# Fitting a nanobody to an archaeal mannose-6-phosphate isomerase

An aspartate stands out on the surface of this archaeal mannose-6-phosphate isomerase, a negative charge beside a greasy run of isoleucine, alanine and leucine. Our binder, a nanobody, faces this strand and the neighboring loops.

Target sequence: MISIFDLKEKMNEVKGKHCSPIDIALVNDQVVRMSYIDGEFHWHKHTDQDELFYILKGKLVIQLKNQQDLTLSEGQIAVIPKGLEHCPKSVEPTYVLLFEPLSLKTRGD

Starting nanobody: QVQLVETGGGLVQPGGSLRLSCTASGFSIITKSMTWYRQAPGKQRELVAVILSTLNQKNYTDSVRGRFTISRDNTKNMVYLQMNSLKPEDTAVYYCNVLHDDSWGQGTQVTVSS

Predicted complex (target, then binder):
Amino acid sequence: MISIFDLKEKMNEVKGKHCSPIDIALVNDQVVRMSYIDGEFHWHKHTDQDELFYILKGKLVIQLKNQQDLTLSEGQIAVIPKGLEHCPKSVEPTYVLLFEPLSLKTRGD
Amino acid sequence: QVQLVETGGGLVQPGGSLRLSCTASGFSIITKSMTWYRQAPGKQRELVAVILSTLNQKNYTDSVRGRFTISRDNTKNMVYLQMNSLKPEDTAVYYCNVLHDDSWGQGTQVTVSS
């Protein structure tokens, strides 16, 4: 049976748990995760992995090394390419879906 | 305090089986997605298997699919890797870890040799 995952239920699961993501579903060698962001993460990079950010609710600023920051609003997607140093921060309580390889290390490499 | 300890490795003939165990202490695995990695001599550490906390969804690297099975026992705070139909290329040190974490234990050696 194909499982259906309700994102509203998952949003309730992560609410208030700053940068403590949950793993929702596997897609081949990648995972769909959800994170609640209310503040700033740390600067990091993923040497060999791209990472997709999708804003479910709120607004996220992705600070980029040597580039202009990205500001993502509800419904917007960005892919942070491998090797690019970045630091996500929220301007308000924000819910983000992440799509990323299983080999990715959350804190960076 | 926080520890993952791998056991169950050993020497086995091709076609044989081993069951690896990973005991977690200092934290509960119930909300964690867990992995097995392996590292053969002179090679990079590679993901072997993953089990998500959500519905125990599982995936495997292609070279072990159909031969290896990852499982967990949340009440014992343990993760397992059942390894069947072993081949010489499965020879490696095997590590368990929390998905996306960068802290590694000593691992357990698996050697498949006639």
């Amino acid at each position: 049976m194909i499982s259906i995952f309700d994102l509203k239920e998952k949003m309730n699961e992560v609410k208030g748990k700053h940068c403590s993501p949950i793993d929702i579903a596997l897609v081949n060698d990648q995972v769909v995760r959800m994170s609640y962001i209310d503040g700033e993460f740390h600067w990091h990079k993923h040497t060999d992995q791209d990472e997709l950010f999708y804003i479910l609710k709120g607004k996220l600023v992705i600070q980029l090394k040597n580039q202009q920051d990205l500001t993502l609003s509800e419904g917007q997607i960005a892919v942070i390419p491998k090797g690019l140093e970045h630091c996500p921060k929220s301007v308000e309580p924000t819910y983000v879906l992440l799509f990323e390889p299983l080999s990715l290390k959350t804190r960076g490499d | 305090q926080v520890q993952l300890v791998e056991t169950g490795g050993g020497l086995v003939q091709p076609g044989g089986s081993l069951r690896l165990s990973c005991t977690a202490s200092g934290f509960s695995i119930i909300t964690k997605s867990m992995t097995w990695y392996r590292q053969a001599p002179g090679k990079q550490r590679e993901l072997v298997a993953v089990i998500l906390s959500t519905l125990n969804q599982k995936n495997y690297t292609d070279s072990v699919r159909g031969r290896f099975t990852i499982s967990r026992d949340n009440t014992k705070n343990m993760v397992y890797l059942q390894m069947n139909s072993l081949k010489p290329e499965d020879t490696a040190v095997y590590y368990c870890n929390v998905l996306h974490d960068d802290s590694w234990g000593q691992g357990t050696q698996v050697t498949v040799s006639s």

All structures and binding outcomes here come from computer prediction, and none is measured. Numbering runs sequentially along each chain, without an antibody scheme. Substitutions are always in the binder, and each mutant is built on and compared with the working design, the best so far.

## 1. H100->Q

Binder H100, in CDR3, hydrogen-bonds to target R33 and E100 and to the backbone of the loop from P101 to T106. As a result of H100->Q, predicted affinity increases, and the substitution is kept.

Q100 gives up most of those contacts and hydrogen-bonds to target K105 and T106. Its flexible amide may suit this loop better than a rigid ring does.

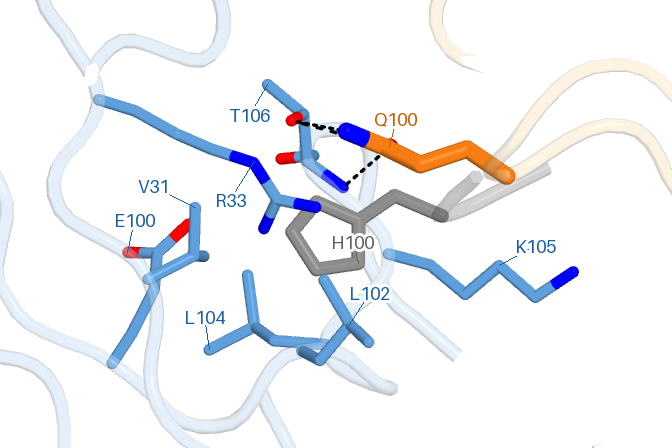
H100->Q near target R33, E100, K105 and T106, with the old side chain gray, the new one orange and target residues blue. Throughout, dashed lines are the polar contacts of just the one model drawn; the text follows the consensus of the predictions, so the two can differ.

## 2. S53->T

Binder S53, in CDR2, has no lasting contact with the target. Under S53->T, predicted affinity moves sharply downward.

The mutant cannot be placed reliably on the target. Contacts do not explain this, though a branched side chain might distort CDR2.

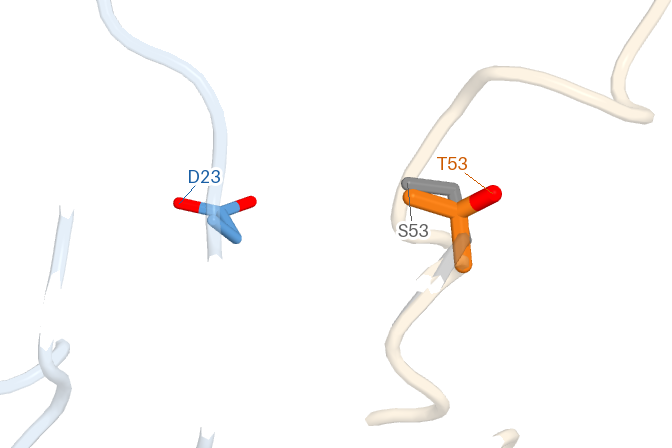
S53->T beside target D23.

## 3. S33->D + D101->A

Binder S33, in CDR1, hydrogen-bonds to target D23, while D101, in CDR3, only grazes target K105. S33->D + D101->A is predicted to be unfavorable for binding.

D33 loses the hydrogen bond and sets one negative charge against another, while A101 stays peripheral. Repulsion is the likely cause, although the pair is not separated.

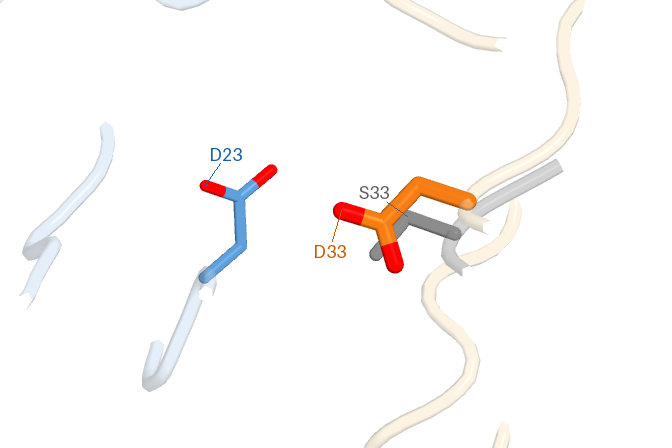
S33->D beside target D23.

## 4. S33->Y

This substitution puts a large aromatic side chain in place of the serine bonded to target D23. As a result of S33->Y, predicted affinity decreases greatly.

No dependable complex emerges. Tyrosine retains a hydroxyl but holds it much farther out, so the position probably needs a short hydrogen-bond donor.

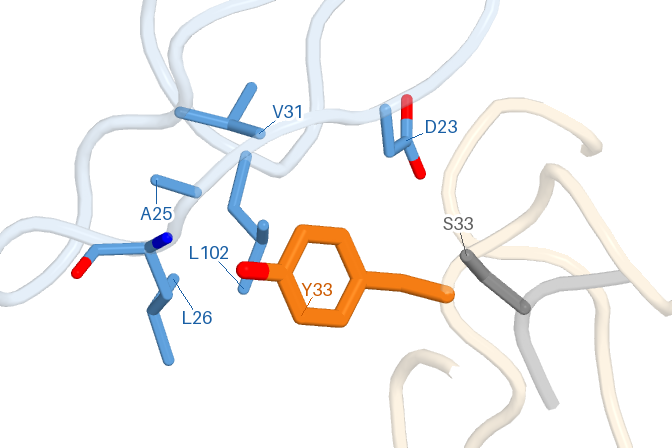
S33->Y with target D23, A25, L26, V31 and L102.

## 5. V50->T

Binder V50, in CDR2, rests against target L26 and L102. Under V50->T, modelled affinity moves downward.

T50 still reaches L102 but loses L26, and binder Q57 lets go of target F5 and I24. Threonine has nearly the shape of valine, so the likely cost is placing a hydroxyl between two leucines.

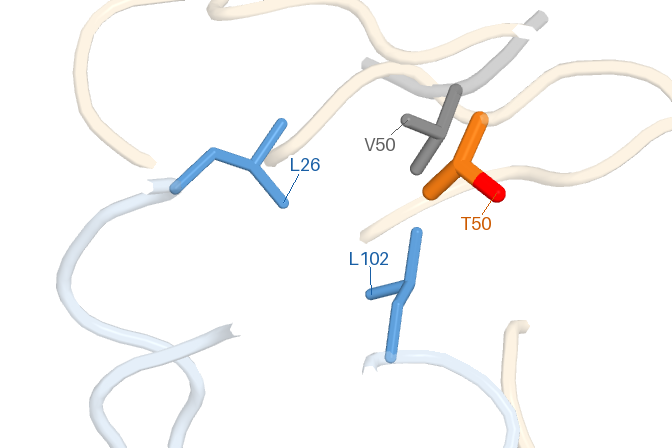
V50->T with target L26 and L102.

## 6. N59->K

Binder N59, in CDR2, hydrogen-bonds to the backbone of target N28. N59->K is computed to be unfavorable for binding.

K59 lies against target L26 and D29 but loses the backbone bond and forms no salt bridge. Binder Q57 again loses target F5 and I24. A nearby opposite charge apparently cannot replace a well-placed hydrogen bond.

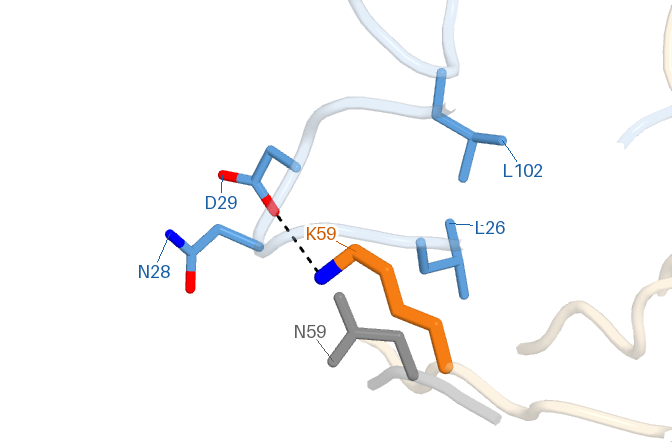
N59->K with target L26, N28, D29 and L102.

## 7. L55->R + N59->H

In CDR2, binder L55 touches target F5, and N59 bonds to the target N28 backbone. As a result of L55->R + N59->H, predicted affinity increases, and both enter the working design.

R55 still meets F5. H59 preserves the N28 bond and adds contact with target L26, D29 and L102, while binder L99 loses that last leucine. Histidine plausibly helps by offering both a polar nitrogen and a flat surface, but this mutant cannot divide the credit.

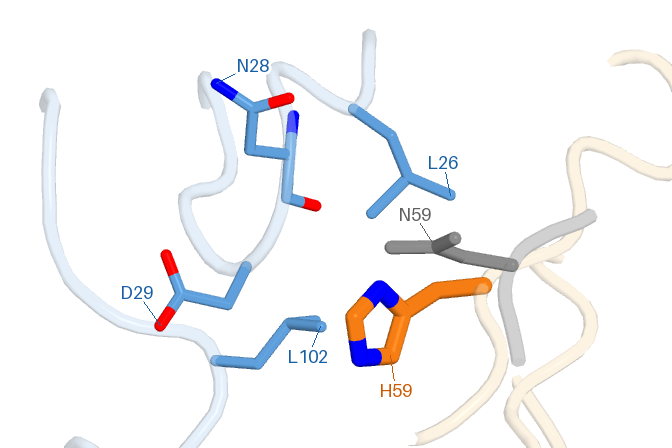
N59->H with target L26, N28, D29 and L102.

## 8. S33->G + T54->I

Binder S33 bonds to target D23. T54, in CDR2, bonds to the backbone of the same aspartate and touches target F5 and I24. Under S33->G + T54->I, expected affinity moves downward.

G33 hardly reaches D23, and I54 retains only F5. Each substitution removes a hydroxyl that serves the target strand, so either or both could be responsible.

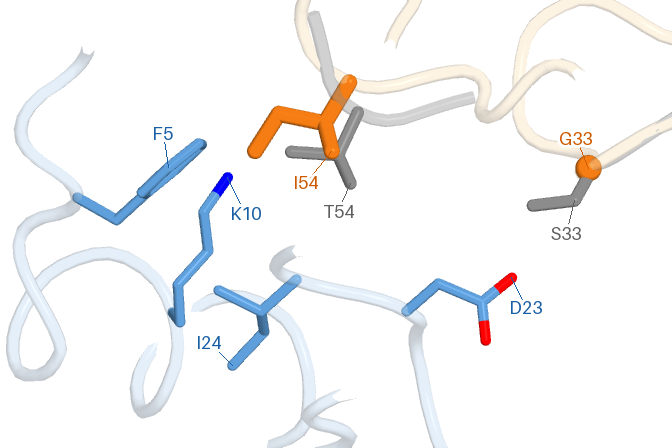
T54->I and S33->G with target F5, K10, D23 and I24.

## 9. K58->F

Binder K58, in CDR2, only brushes target L26. K58->F is predicted to be favorable for binding and is carried forward.

F58 makes just as little contact, but its neighbors rearrange. Binder T54 switches its bond from the target D23 backbone to that of I24, which Q57 releases. Binder R55 trades target F5 for a bond from its own backbone to target S3, and L99 regains target L102. The benefit is probably indirect, through the way CDR2 sits.

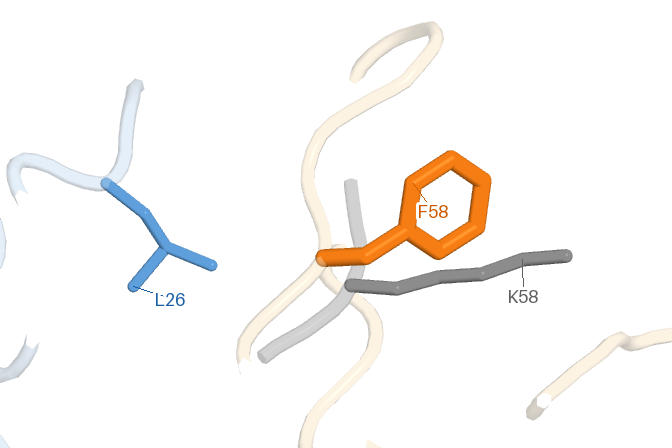
K58->F beside target L26.

## 10. L52->Q + L99->Y

Binder L52, in CDR2, covers target D23, A25 and L26, and L99, in CDR3, leans on target L102. As a result of L52->Q + L99->Y, predicted affinity decreases steeply.

The mutant finds no reliable binding position. Glutamine brings polarity to a largely greasy patch and tyrosine adds bulk, and either could spoil the fit.

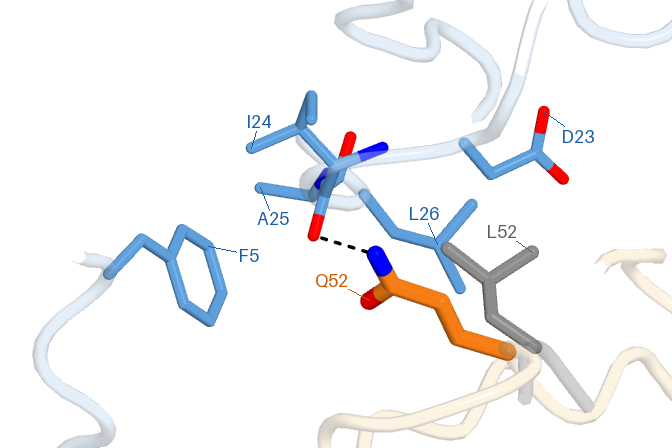
L52->Q with target F5, D23, I24, A25 and L26.

## 11. R55->L + H59->N

This pair restores two starting residues. Binder R55 bonds through its backbone to target S3, and H59 engages target N28, D29 and L102. Under R55->L + H59->N, modelled affinity moves far downward.

L55 only skims target S3 and F5, and N59 keeps just the N28 bond. Binder T54 returns to target D23. F58 alone evidently cannot sustain the newer arrangement.

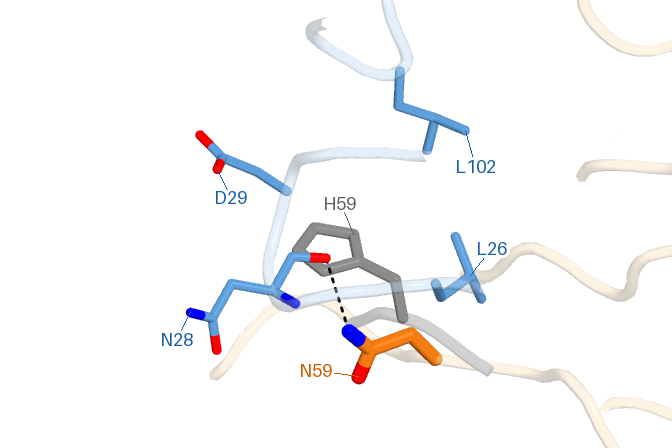
H59->N with target L26, N28, D29 and L102.

## 12. N56->V

Binder N56, in CDR2, lies at the margin, lightly touching target M1 and S3. N56->V is predicted to be strongly unfavorable for binding.

V56 gains contact with target F5, but binder T54 loses target I24 and R55 loses target S3. Asparagine tolerates turn geometries that branched valine resists, so the loop may be reshaped.

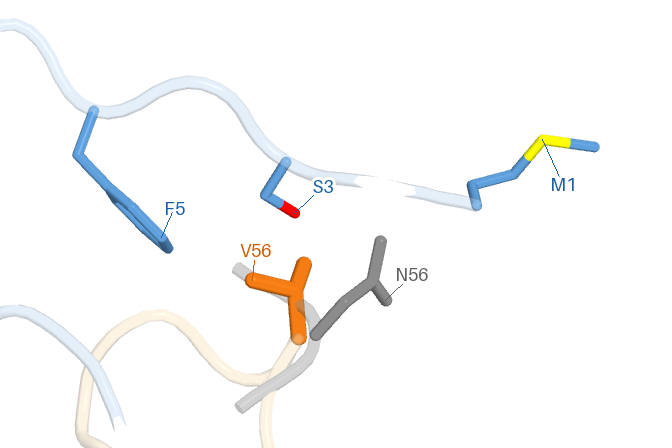
N56->V with target M1, S3 and F5.

## 13. F58->K + H59->N

Binder F58 grazes target L26, while H59 spans target N28, D29 and L102. As a result of F58->K + H59->N, computed affinity decreases markedly.

N59 loses D29 and L102, and binder T54 and R55 revert to their earlier partners. Restoring K58 alone would simply undo the gain of mutant 9. The larger drop here suggests that H59 contributes in its own right.

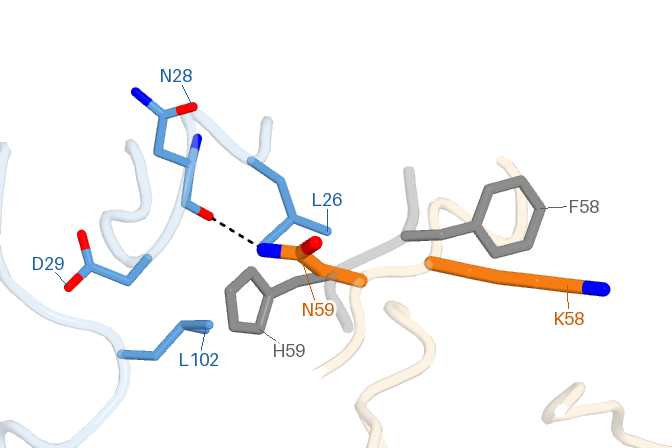
H59->N and F58->K with target L26, N28, D29 and L102.

## 14. L52->Y + D101->F

Binder L52 sits over target D23, A25 and L26, and D101 just reaches target K105. Under L52->Y + D101->F, predicted affinity moves steeply downward.

No trustworthy complex is obtained. Crowding at the closely fitted position 52 is a reasonable guess, but F101 cannot be ruled out.

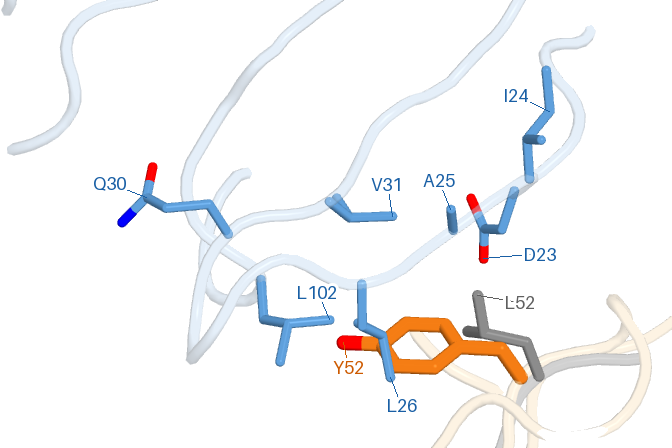
L52->Y, laid onto the earlier design's pose, with target D23, A25, L26 and V31.

## 15. D101->S

Here binder D101, with its faint contact to target K105, changes alone. D101->S is predicted to be roughly neutral for binding, and the working design keeps D101.

S101 is equally peripheral, and a new bond from binder N56 to target S3 brings no clear benefit. The charge seems dispensable, which supports suspecting S33->D in mutant 3.

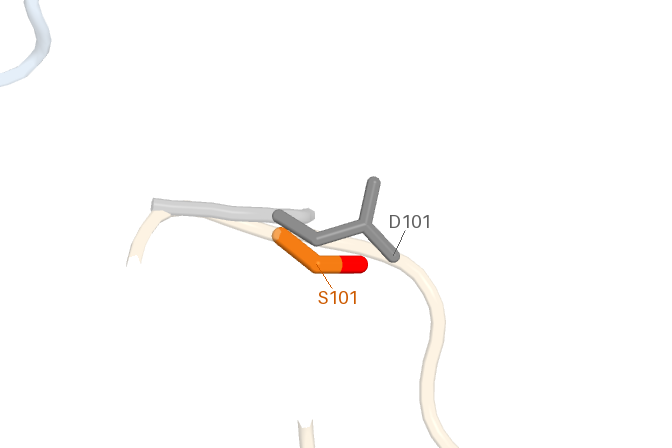
D101->S, with no target residue near enough to draw.

## 16. F58->V

Binder F58 has only a glancing contact with target L26. As a result of F58->V, expected affinity decreases.

V58 also grazes L26, but binder T54, R55 and Q57 return to the partners they had with K58, and L99 loses target L102. Since valine and lysine both fall short, the aromatic ring may matter more than greasiness alone.

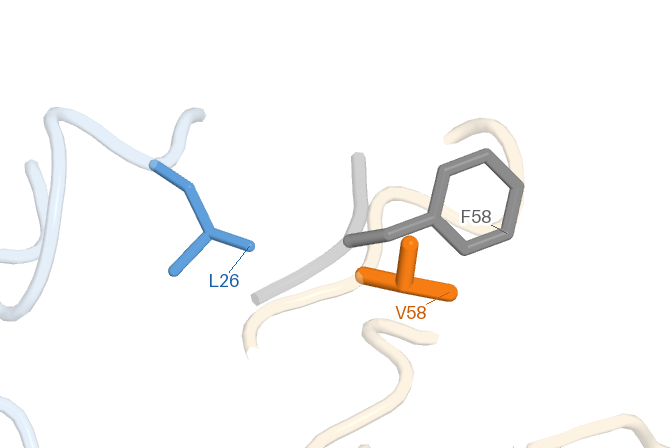
F58->V beside target L26.

## 17. S28->T

Binder S28, in CDR1, makes no persistent target contact. Under S28->T, predicted affinity does not move appreciably, and S28 stays.

T28 is also out of reach of the target, and its extra methyl group presumably has room.

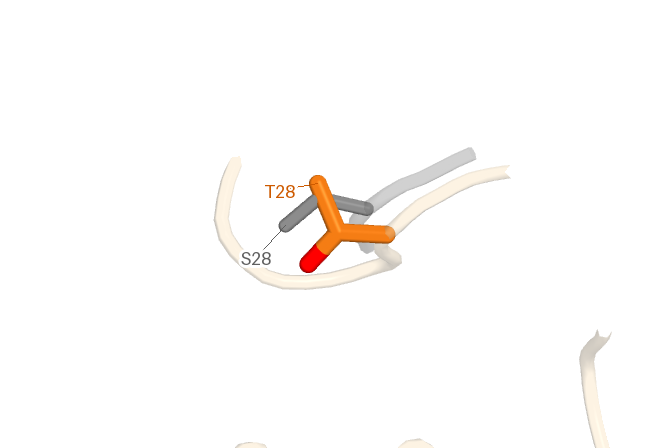
S28->T, with no target residue close enough to show.

## The resulting design

The best design is mutant 9, carrying H100->Q + L55->R + K58->F + N59->H. Its predicted binding is far better than that of the starting nanobody, and its interface is modelled with confidence.

Final sequence: QVQLVETGGGLVQPGGSLRLSCTASGFSIITKSMTWYRQAPGKQRELVAVILSTRNQFHYTDSVRGRFTISRDNTKNMVYLQMNSLKPEDTAVYYCNVLQDDSWGQGTQVTVSS

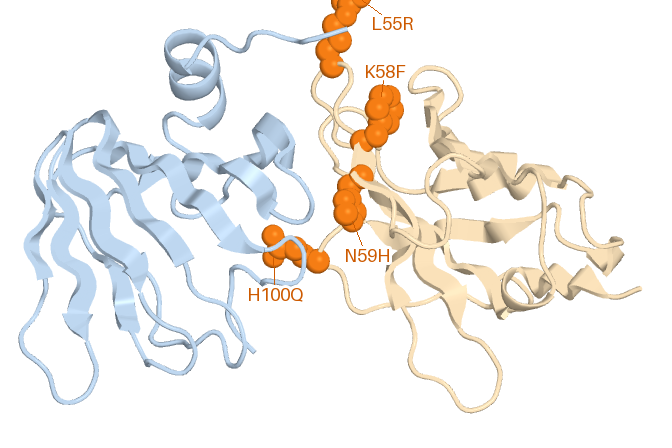
The whole final complex, with the target pale blue, the binder pale orange and the side chains that differ from the start as orange spheres.

## What this target wants

Along the target strand from D23 to L26, the predictions favor small hydroxyl side chains at binder 33 and 54, with Q57 bonding to the backbone. They favor compact nonpolar residues, V50, L52 and L99, against target A25, L26 and L102, though only V50 is tested alone.

At binder 59 they favor histidine, which bonds to the target N28 backbone while touching D29 and L102. Q100 suits target K105 and T106, and binder D102, never varied, forms a salt bridge with K105. F58 seems to help by positioning CDR2. R55 accompanies the better designs, without a test of its own.

The predictions argue against negative charge or bulk facing target D23, a hydroxyl at binder 50 and lysine at 59. Larger or more polar residues at 52 are also suspect. Threonine at 53 and valine at 56 are costly despite little original contact, whereas binder 28 and 101 tolerate modest polar substitutions.